# A nanobody against a polar, two-helix site on a ferredoxin domain

A binder at this site must cover a small hydrophobic patch ringed by amides and charged groups, and any polar group it buries needs a partner to replace water. The target is a (2Fe-2S) ferredoxin domain-containing protein from Campylobacterales, and the binder is a nanobody. All structures and binding effects here come from computation, not measurement.

Target: MENRRFNTMGSEVVDGYVCKPKKLISDKPIMYFKTQIFLCDGERCSAANKNKELAAHLRELLKRMQLHTGKNRIKISRTNCFGACRFRQVAVVYENTKANGYLANNNIWLKNIHKYDMKKWESLFNDLSSNHALEGLEYEQIPMSELEDE

Starting nanobody: QVQLVESGGGLVQAGGSLRLSCAASGSTSRIFAMGWYRQAPGKQRELVAAIIRNDNTKYADSVKGRFTISRGNAKNTVYLQMNSLSVEDTAVYYCAASTSYRFYVEDDEKEVDYWGQGTQVTVSS

Co-folded model of the target and the binder:
């Protein structure tokens, strides 16, 4: 029986598993980001998306745009089902008001994101990082009103 | 529909300094990168300096340490501070802007969406 191991933040570690961060980096803080995009990786959303490496491709694009760090940092996170699978594939925009987040774009639920080509993702990242309101633009949203029939 | 207006060009003696300004107006919210090109007589137009939305900068090797690109408080204005000027810096300087990061990363002027009309910089010996 191996001894229990803990990381520097007090969480138990399983062998072969390295949790970030090992060391705090002042110019790339863990939770200091302007915008976070949560990609639904639930079973139905994943099945709708032909780009099985979407998160990796988006992170590469953000690096080329130099939006992976700094005051306009956009963070991509994968998550399980949001319960909105009938609008699949779904992504949710979180604007971090404890950093440089733009409140008008907070809590936007995007639908049909599997239809985005990489140029459309580039446009979205440009709009988010410039504090351009997404309302009325080419990014289809799940309505925040009464329930919608299929 | 973006207009770029340059200012600050002129005649200066070698060793002197000039500061160029470029103000963008119109539908500027989607401008991702701005920069300066220059074209000396009989030469190809070359990138001098560029600044991208996160304020990272890049410079041509010939101007590193002498020129500085910066962004004004209004994010639609960029400056080029040119120090230790020599006759080799004589050229027409063009402000450039793009909605694409590729202008910055790939040094490809085909990715420039908007050009200024240019401002002459002449360095006398």
């Amino acid at each position: 029986m191996e001894n229990r191991r803990f990381n520097t933040m007090g969480s138990e570690v399983v062998d072969g598993y390295v949790c970030k961060p090992k060391k705090l980096i002042s110019d790339k803080p863990i939770m200091y980001f302007k915008t976070q995009i949560f990609l639904c990786d639930g079973e139905r959303c994943s099945a709708a998306n032909k780009n099985k490496e979407l998160a990796a491709h988006l992170r590469e694009l953000l690096k080329r745009m130099q939006l992976h760090t700094g005051k306009n940092r956009i963070k991509i996170s994968r998550t399980n089902c949001f319960g909105a699978c009938r609008f699949r594939q779904v992504a949710v925009v979180y604007e971090n008001t404890k950093a440089n987040g733009y409140l008008a774009n907070n809590n936007i639920w995007l639908k049909n994101i599997h239809k985005y080509d990489m140029k459309k993702w580039e446009s979205l990242f440009n709009d988010l990082s410039s504090n351009h309101a997404l309302e009325g633009l080419e990014y289809e949203q799940i309505p925040m009103s009464e329930l919608e029939d299929e | 529909q973006v207009q770029l207006v340059e200012s600050g060009g002129g005649l200066v003696q070698a060793g002197g300094s000039l500061r160029l300004s470029c103000a963008a107006s119109g539908s500027t919210s989607r401008i991702f990168a701005m920069g300066w090109y220059r074209q000396a007589p009989g030469k190809q137009r070359e990138l001098v300096a560029a600044i991208i939305r996160n304020d990272n900068t890049k410079y041509a090797d010939s101007v590193k340490g002498r020129f500085t690109i910066s962004r004004g408080n209004a994010k639609n204005t960029v400056y080029l501070q040119m120090n230790s000027l020599s006759v080799e810096d004589t050229a027409v300087y063009y402000c450039a802007a793009s909605t694409s990061y590729r202008f910055y990363v790939e040094d490809d002027e085909k990715e420039v969406d908007y050009w200024g009309q240019g401002t002459q910089v002449t360095v006398s010996s």

Numbering runs sequentially along each chain, not by an antibody scheme. At the start, binder Phe32 and Tyr101 cover the patch around target Met65, while CDR2 reaches target Gln66. Each candidate carries substitutions in the binder and is compared with the baseline, the best design so far.

## CDR2 and the surface around target Arg64 and Gln66

We begin with Arg53Leu + Asn54Tyr + Asp55Tyr + Tyr104Lys. Arg53 hydrogen-bonds to target Asn126 and Ser129, Asp55 pairs with target Lys71, and Asn54 bonds to target Gln66, which Tyr104 grazes. The combination greatly weakens predicted binding, and no reliable pose emerges. Removing so many polar partners from CDR2 is a plausible cause.

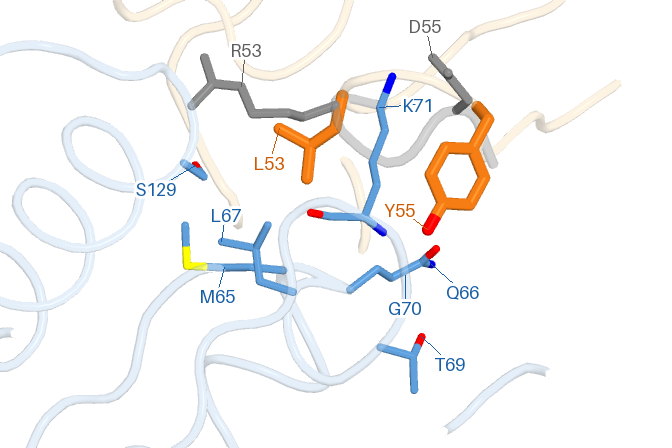
Arg53Leu and Asp55Tyr laid onto the baseline pose near target Lys71 and Ser129, with old side chains gray, new ones orange and target residues blue. The close-ups each come from a single predicted structure, whose polar contacts are dashed; the text goes by what most predictions agree on, which may be fewer bonds.

In Ile52Leu + Asn56Tyr + Val105Asp + Glu111Ala, Ile52 brushes target Met65 and Gln66, Asn56 hydrogen-bonds to that glutamine, Val105 skims target Arg64, and Glu111 has no steady partner. Computed scoring places this candidate above the baseline, and all four substitutions carry forward.

Leu52 and Tyr56 now pack against target Gln66, Tyr56 bonds to target Thr69, and Asp105 lies against target Arg64. Binder Ser100 and the Tyr101 backbone gain hydrogen bonds to target Glu122, while binder Ser29 and Arg53 lose some of theirs. Fuller packing and an acid beside the arginine may both help.

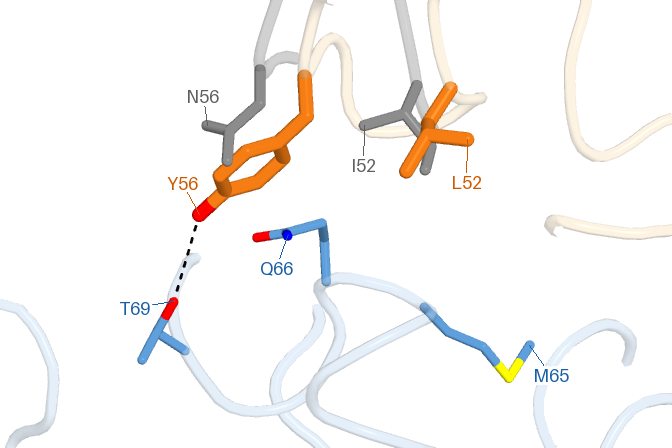
Asn56Tyr and Ile52Leu beside target Met65, Gln66 and Thr69.

Asp105Val alone reverts the residue lying against target Arg64. If it is introduced, binding is predicted to weaken sharply, with no dependable pose. Valine cannot complement the arginine's charge, which probably explains why this baseline needs the aspartate.

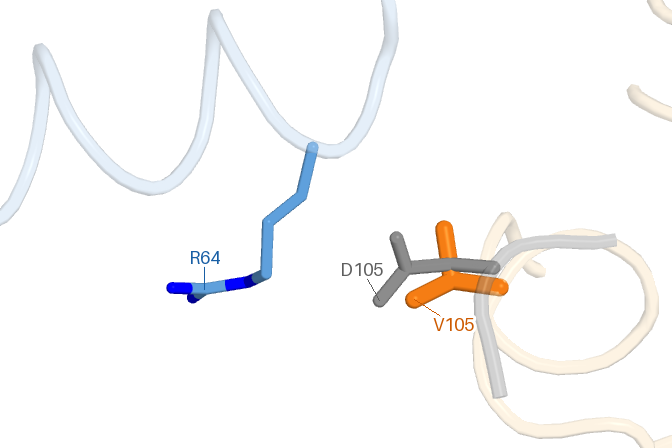
Asp105Val beside target Arg64.

## The Met65 patch and its polar rim

Next comes Phe32Trp + Leu52Tyr + Tyr101Thr + Asp105Ser. Phe32 rests on target Met65, Leu67 and Asn126, and Tyr101 on target Leu61, Arg64, Met65 and Glu122. Leu52 and Asp105 meet target Gln66 and Arg64, respectively. Scoring suggests far poorer predicted binding. The pose is uncertain, so crowding by larger rings and loss of the acid remain guesses.

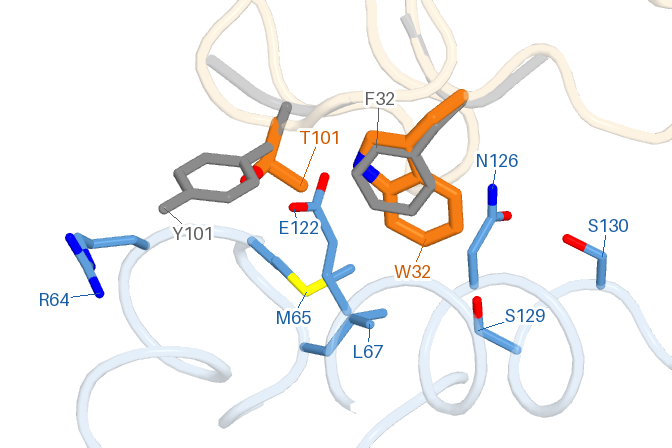
Tyr101Thr and Phe32Trp laid onto the baseline pose near target Arg64, Met65 and Asn126.

Arg30Leu + Phe32Val + Arg53Ser + Asn54Ser changes the ring on the patch and three polar residues. Arg30 forms salt bridges with target Asp127 and Glu138, Arg53 bonds to target Ser130, and Asn54 to the target's Gln66 backbone. Once these substitutions are made, the binder is expected to grip much more loosely than the baseline. No clear pose results, perhaps because the shorter side chains give up both charge pairing and packing.

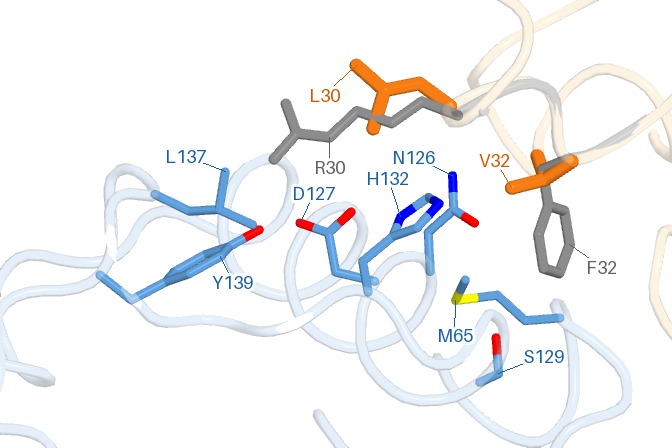
Arg30Leu and Phe32Val laid onto the baseline pose near target Met65, Asn126 and Asp127.

Phe32Leu alters only the side chain on target Met65, Leu67 and Asn126. It greatly weakens modelled binding and leaves the pose unresolved. Leucine is also hydrophobic, so the size or flat shape of the ring seems to matter.

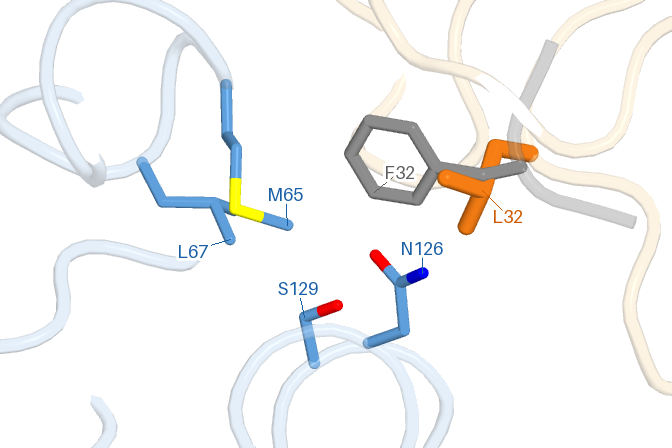
Phe32Leu beside target Met65, Leu67 and Asn126.

Leu52Ile + Tyr56Asn + Arg102Leu + Asp105Thr replaces the pair on target Gln66, an arginine now without a steady partner, and the acid at target Arg64. The prediction places it far below the baseline, without a trustworthy pose. Losing Asp105 could suffice, judging from the valine reversion.

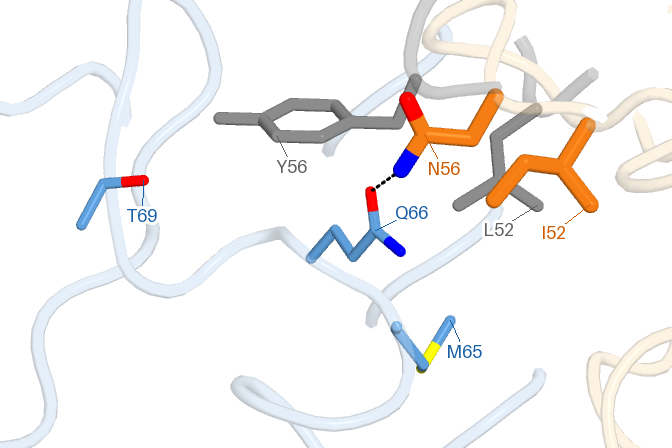
Tyr56Asn and Leu52Ile near target Gln66 and Thr69.

In Ser29Thr + Arg30Thr + Phe32Asp + Tyr101His, Ser29 contacts target His132, Arg30 bridges the target's two acids, and both aromatic residues cover target Met65. Scoring points to much poorer predicted binding, and the binder finds no settled position. A carboxylate on the hydrophobic patch is probably costly, as is giving up the salt bridges.

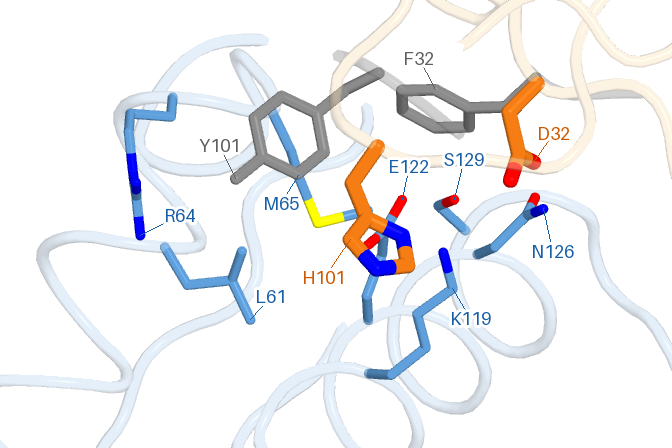
Tyr101His and Phe32Asp laid onto the baseline pose near target Met65, Glu122 and Asn126.

Arg53Asn + Tyr56Asn + Asp105Val + Asp108Pro follows. Arg53 touches target Ser130, Tyr56 target Gln66 and Thr69, and Asp105 target Arg64, while Asp108 has no lasting contact. With this set introduced, binding is predicted to weaken greatly. There is no reliable pose to inspect, but the set includes Asp105Val, already damaging alone.

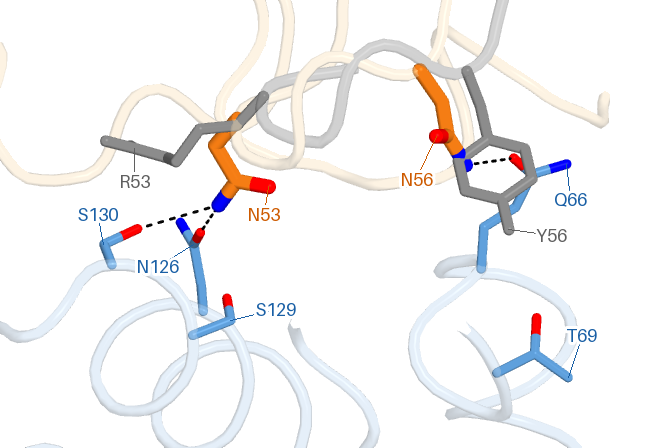
Arg53Asn and Tyr56Asn near target Gln66, Thr69, Asn126 and Ser130.

## CDR3 and its neighbouring loops

Asp107Gly removes a CDR3 side chain that makes no steady target contact. Once it is made, the binder is expected to grip more tightly than the baseline, and Gly107 carries forward. Glycine gains no partner, so contacts do not explain the result. Altered loop flexibility is one possibility.

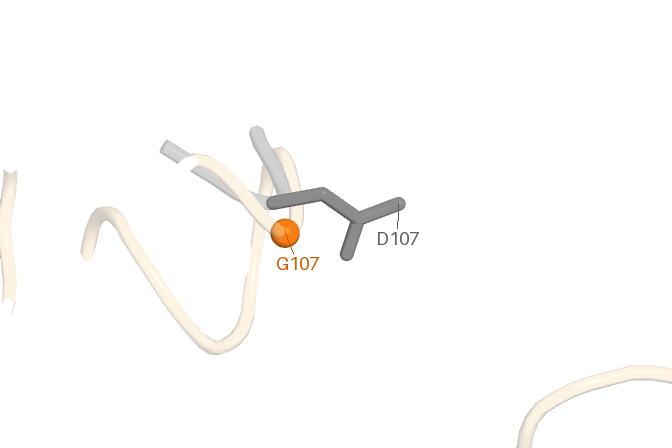
Asp107Gly, with no target residue close enough to be drawn.

Leu52Ile + Tyr56Asn + Lys58Asn + Asp113Ser reverts the pair on target Gln66 and changes two residues without steady contacts. It markedly weakens predicted binding.

Ile52 still packs against target Gln66 and Asn56 hydrogen-bonds to it, but the tyrosine's packing and its bond to target Thr69 are gone. Binder Asn54 and Tyr104 also lose contacts with that glutamine, while binder Ser29 and Arg53 regain hydrogen bonds. Enclosing target Gln66 appears worth more than those regained bonds, although no substitution is isolated here.

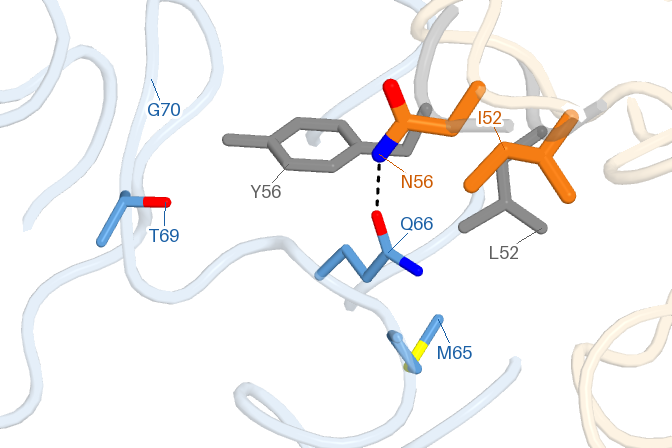
Tyr56Asn and Leu52Ile beside target Met65, Gln66, Thr69 and Gly70.

Phe32Ile puts a branched chain where the ring meets target Met65, Leu67 and Asn126. Computed scoring ranks it far below the baseline, with no convincing pose. As with leucine, an aliphatic group seems unable to reproduce the ring's fit.

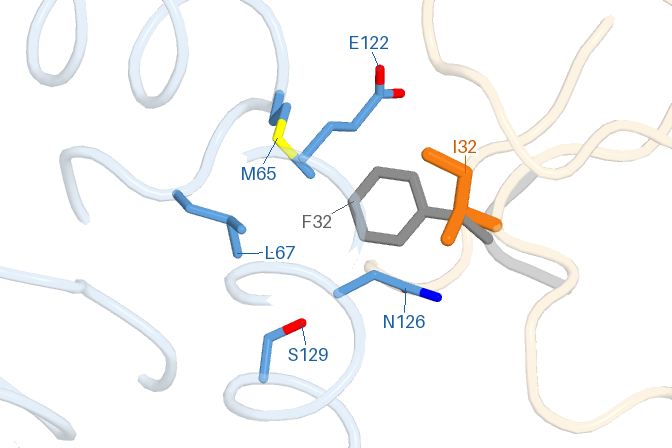
Phe32Ile near target Met65, Leu67 and Asn126.

Tyr101Val shrinks the residue spanning target Leu61, Arg64, Met65 and Glu122. If it is introduced, predicted binding stays about the same, and the baseline keeps tyrosine. Val101 still packs against target Arg64 and Met65 and retains the backbone bond to target Glu122, which may be all this position needs. Elsewhere, binder Tyr56 loses its bond to target Thr69, and binder Tyr104 its packing on target Gln66.

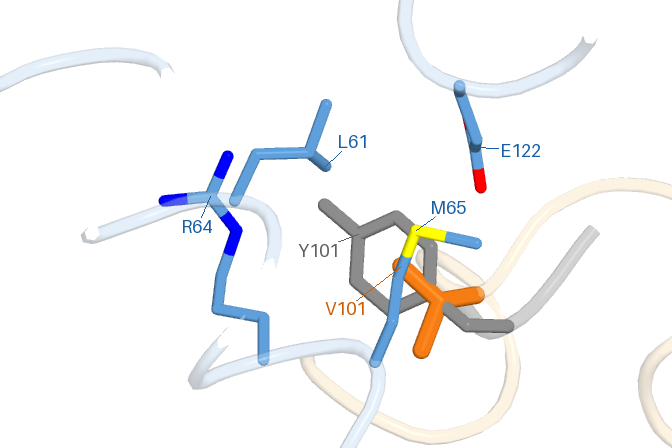
Tyr101Val beside target Leu61, Arg64, Met65 and Glu122.

Thr99Ser + Ser100Arg + Tyr101Leu + Arg102Lys changes that same tyrosine and its neighbours. Ser100 hydrogen-bonds to target Glu122, which Thr99 and Arg102 only graze. Scoring suggests far poorer modelled binding, and the pose is undetermined. Since position 101 tolerates valine, the bulky arginine at 100 is a reasonable suspect, though leucine may also fit badly.

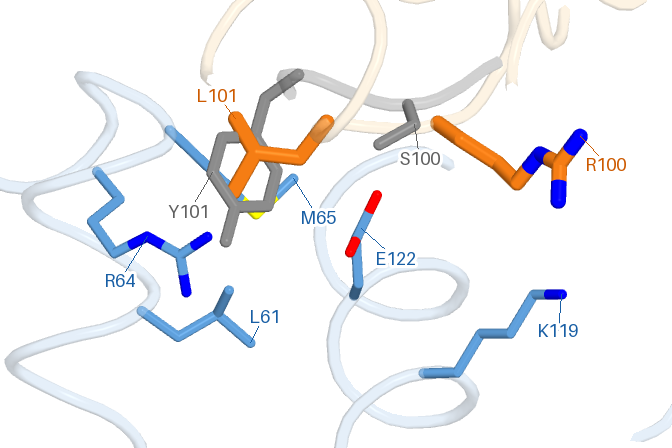
Tyr101Leu and Ser100Arg near target Arg64, Met65, Lys119 and Glu122.

In Arg53Asn + Lys58Asn + Tyr101Val + Phe103Met, Arg53 rests on target Ser130 and Tyr101 on the hydrophobic patch, while Lys58 and Phe103 lack steady partners. With these substitutions, the binder is predicted to hold the target more tightly than the baseline does, and all four carry forward.

Asn53 hydrogen-bonds to target Asn126, and Val101 behaves as it does alone, with the same losses at binder Tyr56 and Tyr104. Binder Asn54 gains a bond to the target's Met65 backbone, and binder Glu106 a salt bridge with target Arg64. Valine alone is neutral, so the gain likely involves the other substitutions and these new polar contacts.

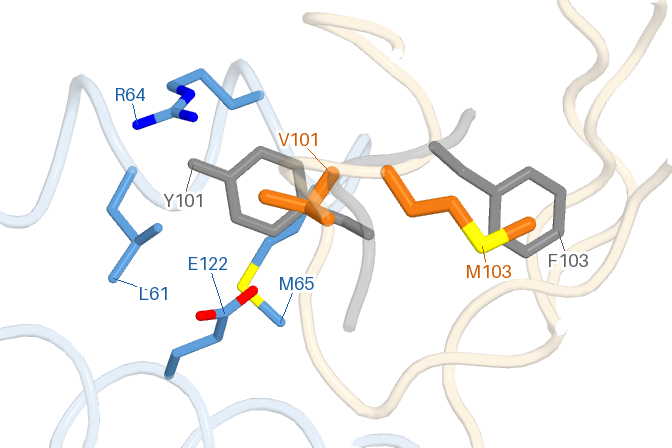
Tyr101Val and Phe103Met with target Leu61, Arg64, Met65 and Glu122.

## Target Asn126 and the backbone at Met65 and Gln66

Phe32Ser + Asn53Tyr + Asn54Leu + Tyr104Gln touches both of these regions. Phe32 now lies on target Met65 and Asn126, Asn53 bonds to the latter, and Asn54 bonds to the backbone of target Met65 and Gln66. Tyr104 brushes target Arg64 and Gln66. The set greatly weakens computed binding and yields no credible pose. Serine presumably leaves the patch uncovered, and a leucine side chain cannot form hydrogen bonds.

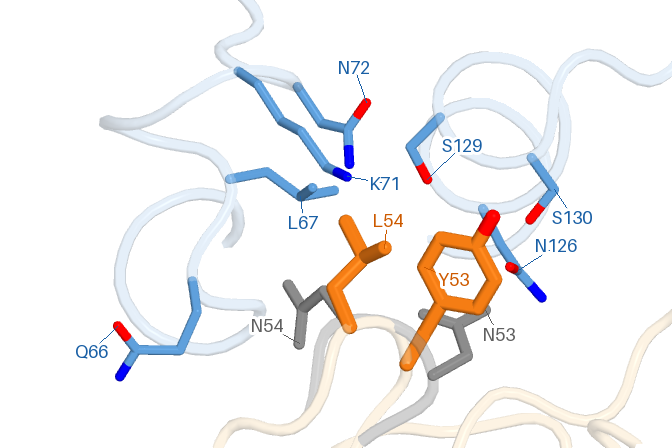
Asn54Leu and Asn53Tyr laid onto the baseline pose near target Gln66, Leu67 and Asn126.

In Arg30Phe + Leu52Gln + Asn54Glu + Thr99Gly, Arg30 pairs with target Asp127 and Glu138, Leu52 packs against target Gln66, Asn54 holds the target backbone, and Thr99 skims target Glu122. Scoring puts predicted binding far below the baseline, again without a dependable pose. Lost salt bridges and the exchange of a hydrogen-bond donor for an acid at 54 may both contribute.

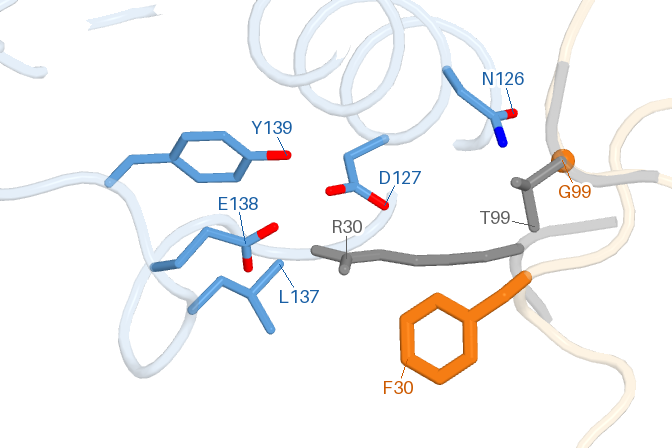
Arg30Phe and Thr99Gly laid onto the baseline pose near target Asn126, Asp127 and Glu138.

## The interface as a whole

The best design is Ile52Leu + Arg53Asn + Asn56Tyr + Lys58Asn + Tyr101Val + Phe103Met + Val105Asp + Asp107Gly + Glu111Ala. Its predicted binding is far better than the starting nanobody's, and its interface is modelled with moderate confidence.

Final nanobody: QVQLVESGGGLVQAGGSLRLSCAASGSTSRIFAMGWYRQAPGKQRELVAAILNNDYTNYADSVKGRFTISRGNAKNTVYLQMNSLSVEDTAVYYCAASTSVRMYDEGDEKAVDYWGQGTQVTVSS

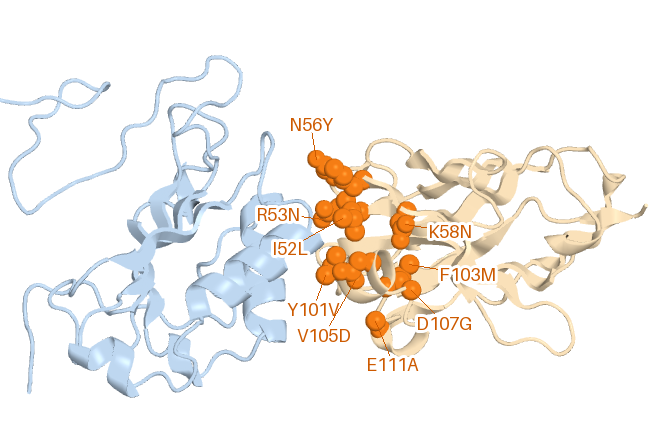
The final complex, with the target pale blue, the binder pale orange and side chains that differ from the start as orange spheres.

On the hydrophobic patch, the predictions favor phenylalanine at binder position 32, against target Met65 and Asn126. Position 101 accepts tyrosine or valine, both of which cover target Arg64 and Met65 while their backbone bonds to target Glu122.

Around the rim, they favor complementary charge. Binder Asp105 and Glu106 both end in salt bridges with target Arg64, although binder Arg102 leaves a like charge nearby. Binder Arg30 pairs with target Asp127 and Glu138. In CDR2, the favored arrangement has Leu52 and Tyr56 packed against target Gln66, with small amides at 53 and 54 bonding to target Asn126 and the target backbone. Support for Arg30 and these CDR2 residues comes only from combined substitutions. Glycine is also preferred at binder position 107, despite making no steady contact.

The predictions most directly disfavor aliphatic replacements for Phe32 and loss of the acid at 105. They also argue against combinations that strip away Arg30, Asn54 or the Leu52 and Tyr56 pair.